Side-chain changes in a nanobody designed against BioC

The target is the pimeloyl-CoA biosynthesis protein BioC from Gemmobacter: MTSTAPACARMVATETNTLLAATFDPAGARRLLDVGCGYGETTAHLAGIGFDVLGIDPSPAAISQARLRHPGLRFAVASAEDLPDDLGRFDGALCVNALHHVAPQAMQPALRRVLARLDPPAPLLVIEPLPEGSFFHAMLPVEDETHIRDLAARAIAGLVDDGDARLVDLLRWDRISLFSGLDAFLDRLVAVDPDRAATLDRNRPAIEAAWSRHAQPTEHGFRLVQPIVGWHLAPPG

The starting binder is a nanobody of 113 residues: DVQLQASGGGSVQAGGSLRLSCVASQNISSFNVLGWYRQVPGSQRERVALILLDYIYLAGSVEGRFTISRDNAKNSIYLQMNNLKPEDSAVYYCRASSGRRYWGQGTQVTVSS

Predicted complex (target, then binder):
Amino acid sequence: MTSTAPACARMVATETNTLLAATFDPAGARRLLDVGCGYGETTAHLAGIGFDVLGIDPSPAAISQARLRHPGLRFAVASAEDLPDDLGRFDGALCVNALHHVAPQAMQPALRRVLARLDPPAPLLVIEPLPEGSFFHAMLPVEDETHIRDLAARAIAGLVDDGDARLVDLLRWDRISLFSGLDAFLDRLVAVDPDRAATLDRNRPAIEAAWSRHAQPTEHGFRLVQPIVGWHLAPPG
Amino acid sequence: DVQLQASGGGSVQAGGSLRLSCVASQNISSFNVLGWYRQVPGSQRERVALILLDYIYLAGSVEGRFTISRDNAKNSIYLQMNNLKPEDSAVYYCRASSGRRYWGQGTQVTVSS
């Protein structure tokens, strides 16, 4: 069953980083919190265009890598649901590809705690992959994220409907990835979550079949597409 | 003030269909959240379906059976309910918000086995 009402999806820039700048610059944001920053790539991008960004992630290993890759930038081991009091307040926050990694029962409390550190109308941008597209389907035999991605979207929608966040805008774009081949794709997936390594040998034939069906050969490698949704939220009013 | 008027309820046997309508007194394109809730006496209202801008939310219990839609020209929100079950019996309320939240009057749906 299609879930679509006849509504035009709002098209945005083809890159996450362009959207981030477009969201935070007009709001006058200067001090940002990057929730679930991982290895710090988004933190580094925002810092490079002039924002004062603090990256947080609950994984000490991820934060160690972020500091090695991006010396001089600010990172801390912390989770959104247990934000240290001494972090202060922020002019904006982002949660890029991170919410669906939070336990379902903790998703809304984490977002509420982040929102509590923002003064209205400071933006919170939650960016999540949709359970669709060639990247998603190529990844399915490695890890099926259909359910957890749906739970993340439901958690955000419920937060808005409960009045704990304002929905300012809802944006959609495609993330395009190019890989030299299946092994490069699998290396990327394991780099994101090392626990995926155990599945690679066990499910190899299904992984190869999904790759062959969904990876689009080009003259520059294999193209995979991941539709992304951006929830532009603000503290309740 | 915004007024929402829900209609289309009624009695139907299990497996049947109903279509609920909700007409707003002002332009529904101005709301960021539109939707339907339902309530059984003695229980809290439960979220059934929402339109959050371009995003559609359906409760797990109705996914695959219910469809929410809007018609901006008619200032109307619809809930198409197919393959109805006795547990879908409730008073259904429409809702709209863009900050302030507005509720319609309920319309009764009764599904008999």

The site spans a target helix carrying A153, R154, A157, V160, D161 and D162, and a neighboring strand that includes R166 to L170. The binder initially sets Y37, R47 and R95 around target D161, while its CDR2 loop covers a largely nonpolar patch between helix and strand. Residues are numbered sequentially along each chain, not by an antibody scheme. All structures here are computed, so every effect on binding is a prediction, not a measurement.

The first variant combines L50M and L58R in CDR2, and predicted affinity decreases sharply. Originally L50 rests against target D161, and the backbone of L58 hydrogen-bonds to target R154. The variant has no reliable pose. A new arginine near R154 could cause repulsion, but the two changes cannot be judged separately.

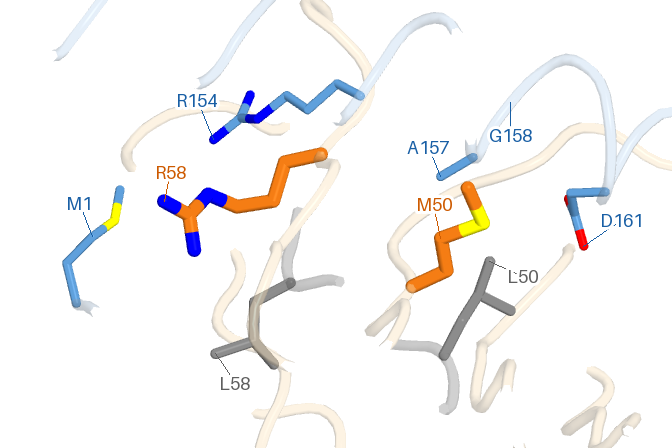
L50M and L58R near target R154, A157 and D161, with old side chains gray, new ones orange and target residues blue. These views use one predicted model apiece and draw its polar contacts as dashes; only those that persist from model to model count as bonds in the text.

R101K, in CDR3, is predicted to boost binding. The arginine hydrogen-bonds to the backbone of target D161 and D162, whereas lysine keeps only the bond to D162. Binder D54 also comes to touch target C8. The positive charge stays beside the acidic pair, but the contacts do not clearly explain the gain. K101 is carried forward.

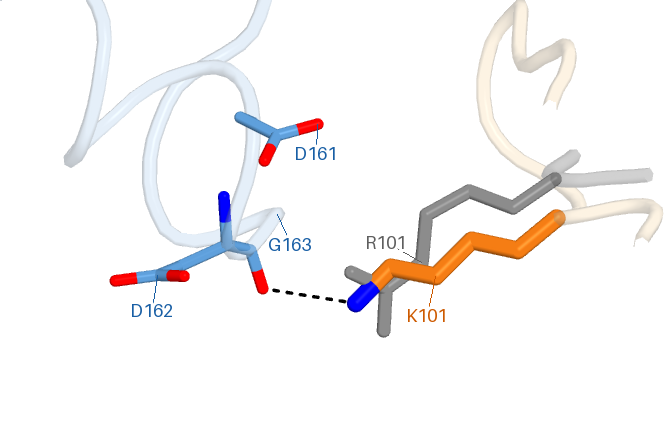
R101K beside target D161, D162 and G163.

With N32D in CDR1 and L53R in CDR2, the modelled interaction gets much stronger. D32 keeps the asparagine's hydrogen bond to the backbone of target L167 and adds a salt bridge to target R166. Where L53 simply lay against target L167 and D169, R53 hydrogen-bonds to the backbone of L167 and V168 and contacts L170. The pose shifts, bringing binder V33 onto target V160 and the backbone of binder S98 to R166. Both new side chains plausibly suit the strand's polar groups, and both join the best design so far.

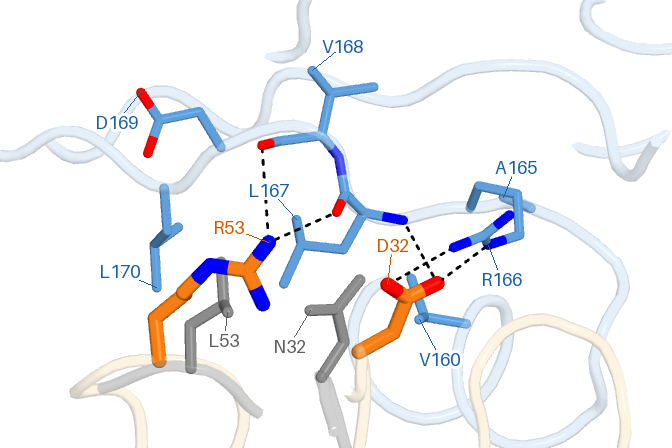
N32D and L53R along target R166 to L170.

Y57I, in CDR2, leaves predicted affinity essentially unchanged. The tyrosine lies against target R154, while isoleucine also reaches A153 and A157. Neighboring binder Y55 gives up A157 and gains target L130 and L170, so the packing may be redistributed more than improved. The change is not kept.

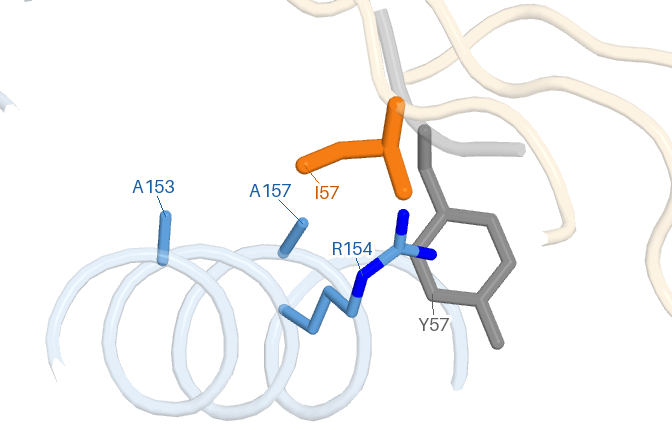
Y57I against target A153, R154 and A157.

D32S is predicted to diminish binding. The short, neutral serine loses the salt bridge to target R166 and the backbone hydrogen bond to L167, which it now only grazes. Binder R53 and S98 also lose bonds to the strand. This suggests that the aspartate both attracts R166 and steadies its neighbors, and D32 stays.

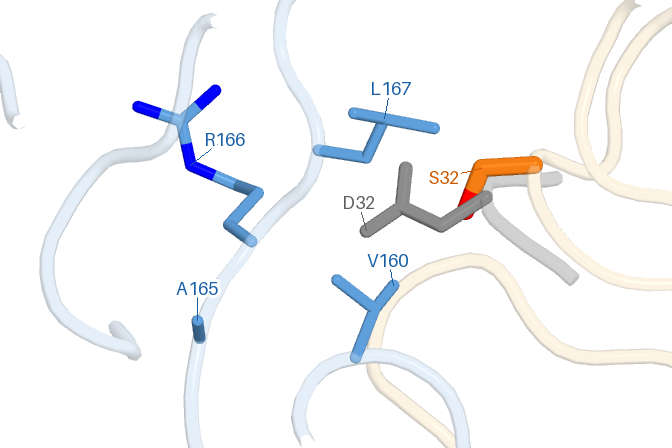
D32S near target R166 and L167.

Y57R makes a far poorer predicted binder. Tyrosine's contact with target R154 gives way to a model with no dependable pose. Since isoleucine is tolerated here, the likely problem is the positive charge placed beside R154. The change is dropped.

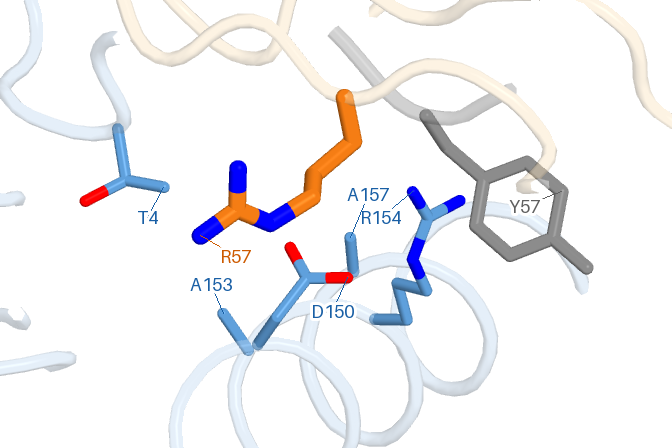
Y57R near target D150, A153, R154 and A157.

Together, D32I and L58I are predicted to destabilize the complex greatly. I32 still touches target L167, but its hydrocarbon side chain cannot form aspartate's polar bonds, and binder R53 loses its hold on L167 too. I58 preserves leucine's backbone hydrogen bond to target R154. The visible losses cluster around position 32, although L58I may contribute. Neither is kept.

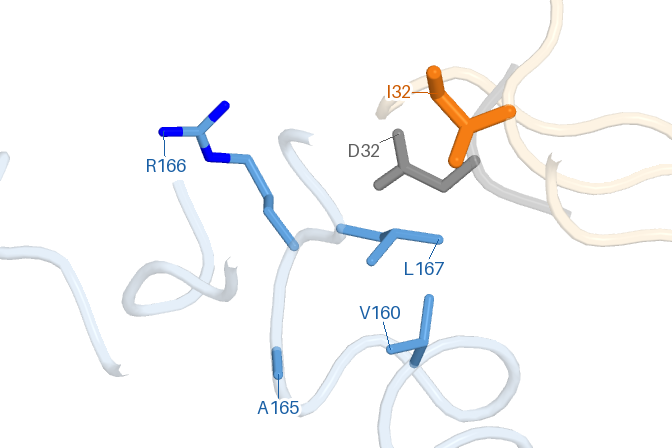
D32I near target V160, R166 and L167.

When D54G and Y57F are paired in CDR2, predicted affinity decreases steeply. D54 only brushes target L170 and R172, and glycine instead brushes P6 and C8. F57 extends tyrosine's R154 contact to target S3, A153 and A157. However, binder E63 loses its salt bridge to R154, and R53 its bond to target V168. Glycine may loosen the loop, but neither change is tested alone, and both are discarded.

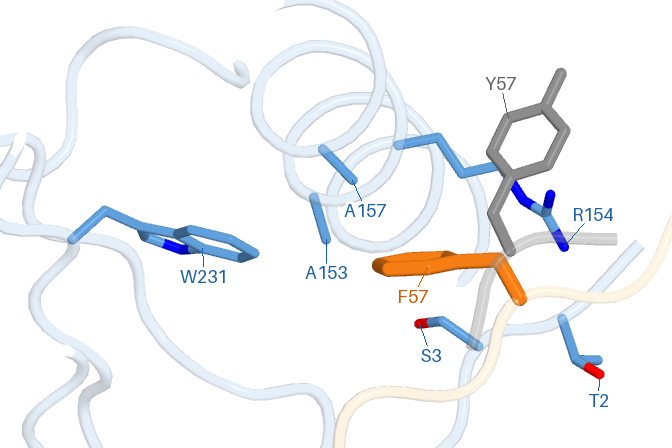
Y57F among target S3, A153, R154, A157 and W231.

L50P is predicted to diminish binding severely. Leucine sits against target D161, but with proline no credible pose emerges. Proline restricts the backbone and lacks an amide hydrogen, so it may distort the binder strand leading into CDR2. L50 remains.

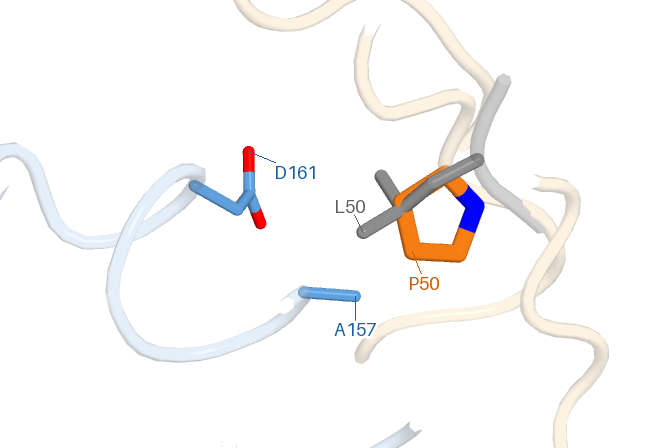
L50P near target A157 and D161, with the variant laid onto the earlier design's pose.

The pair V33A, in CDR1, and Y55F, in CDR2, gives a much weaker modelled interaction. Valine covers target V160 and D161, while the smaller alanine reaches only D161. F55 keeps tyrosine's contact with target W231 but trades A153 and A157 for L170 and V229. The salt bridge from binder E63 to target R154 disappears, as does the bond from binder S98 to target R166. Either the lost bulk or the lost hydroxyl could be responsible, and the pair is set aside.

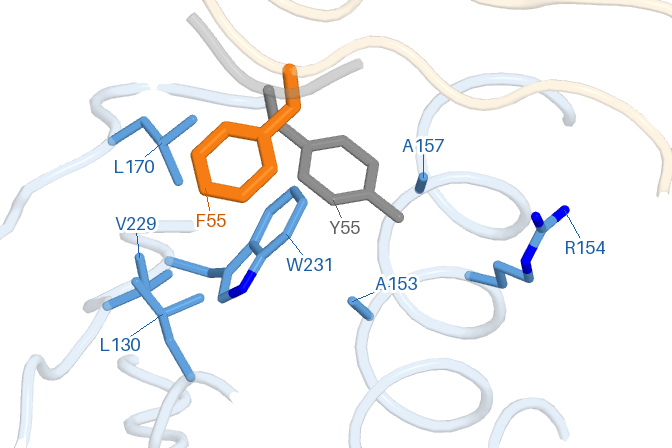
Y55F among target A153, A157, L170, V229 and W231.

Y57I combined with S97T, in CDR3, is predicted to stabilize the complex. I57 again spreads from target R154 to A153 and A157. Serine at 97 hardly meets target V160 and D161, whereas threonine nestles against D161 and hydrogen-bonds to both its side chain and its backbone. Binder R47 also gains a bond to the backbone of target G158. Because Y57I alone makes little difference, the comparison points to S97T, at least in this pairing. Its extra methyl group may hold the hydroxyl in position. Both changes enter the best design so far.

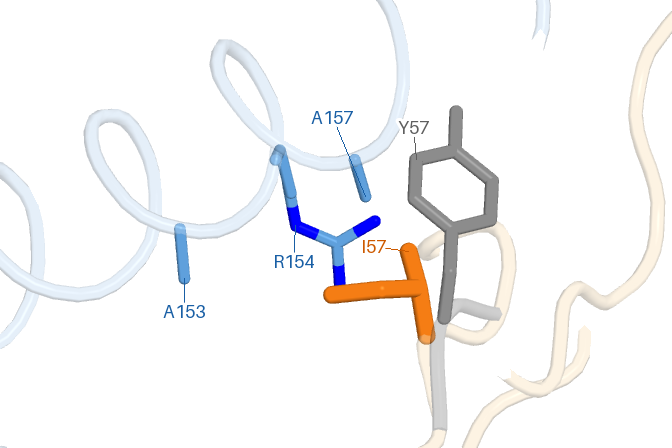
Y57I beside target A153, R154 and A157.

With D32S and the CDR3 change R95Y, the modelled interaction gets far weaker. Serine again loses aspartate's bonds to target R166 and L167. Y95 still touches and hydrogen-bonds to target D161, but cannot reproduce arginine's salt bridge. Binder D54 also loses a salt bridge to target R172. D32S is already unfavorable alone, so the tyrosine's share is uncertain. Neither change is retained.

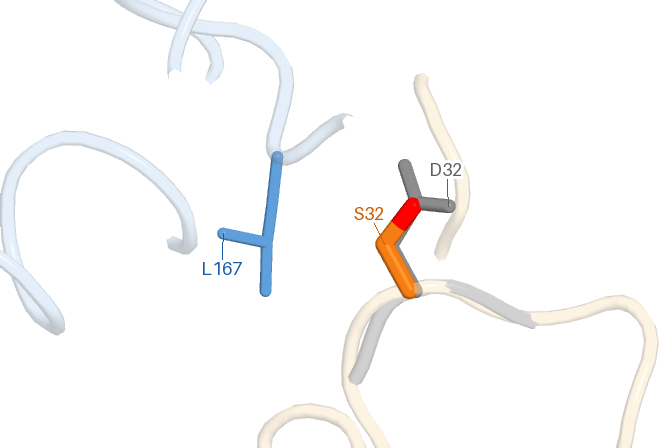
D32S near target L167, with the old binder laid onto the new pose.

R95L is predicted to destabilize the complex drastically. Arginine engages target D161 through packing, a backbone hydrogen bond and a salt bridge. Leucine can supply neither polar interaction, and the variant has no convincing pose. The aspartate probably needs a charged partner here, and R95 stays.

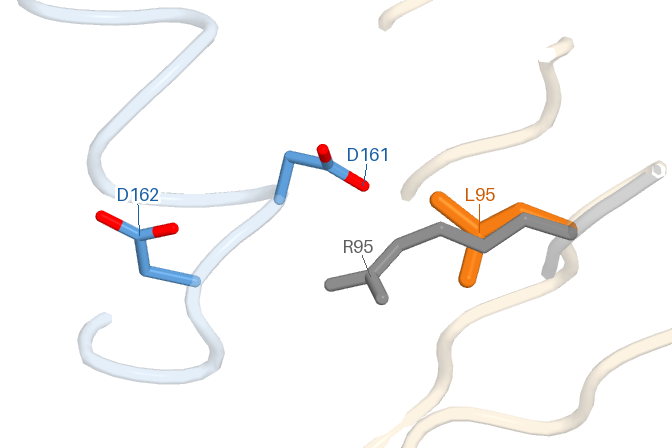
R95L near target D161 and D162, with the variant laid onto the earlier design's pose.

L50I yields a much poorer predicted binder. Leucine now contacts target A157 and D161, but isoleucine retains only D161. Farther away, binder D32 loses its contact with target V160 and its salt bridge to R166. Branching closer to the backbone may alter how the whole binder seats, so that even an isomer fits badly. L50 is retained.

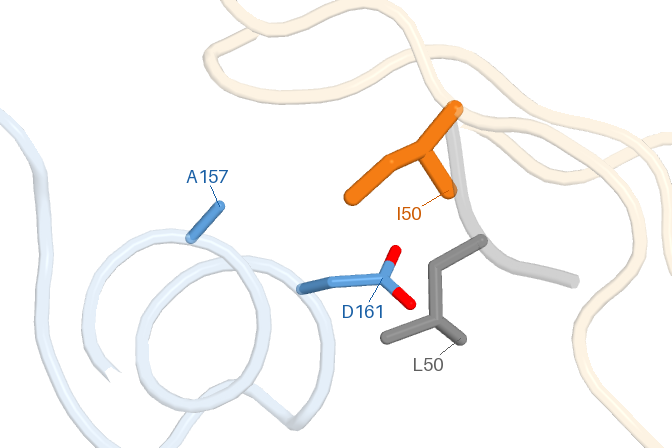
L50I beside target A157 and D161.

The best design overall carries N32D, L53R, Y57I, S97T and R101K, and its predicted affinity is far higher than that of the start: DVQLQASGGGSVQAGGSLRLSCVASQNISSFDVLGWYRQVPGSQRERVALILRDYIILAGSVEGRFTISRDNAKNSIYLQMNNLKPEDSAVYYCRATSGRKYWGQGTQVTVSS

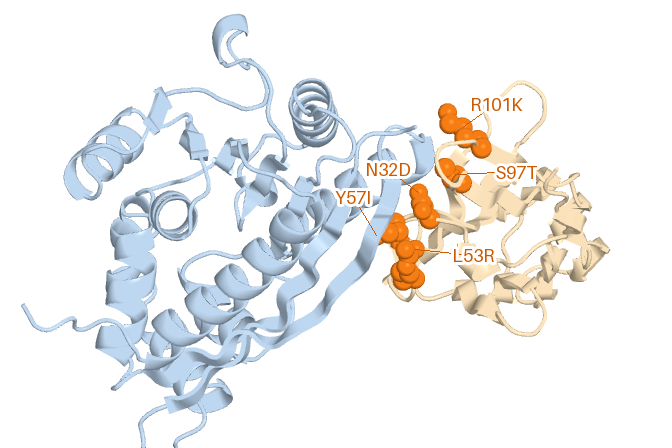
The whole final complex, with the target pale blue, the binder pale orange and side chains that differ from the start as orange spheres.

For this target, the predictions favor surrounding its acidic D161 and D162 with positive charges and hydrogen-bond donors, supplied by binder Y37, R47, R95, T97 and K101. Along the target strand, they favor aspartate at binder position 32 to pair with R166, accompanied by R53 bonding to the backbone of L167 and V168. Between these polar anchors, binder V33, L50, L52, Y55 and I57 cover a patch that includes target A153, A157, V160, L167 and W231. Position 50 does best as leucine, while position 57 accepts tyrosine or isoleucine. Target R154 is met by binder E63 and the backbone of L58.

The predictions argue against removing the charge at binder position 32 or 95, placing arginine at 57 beside target R154, and putting proline or isoleucine at 50. Extra packing does not by itself ensure a better predicted binder, particularly when the polar anchors are lost along the way.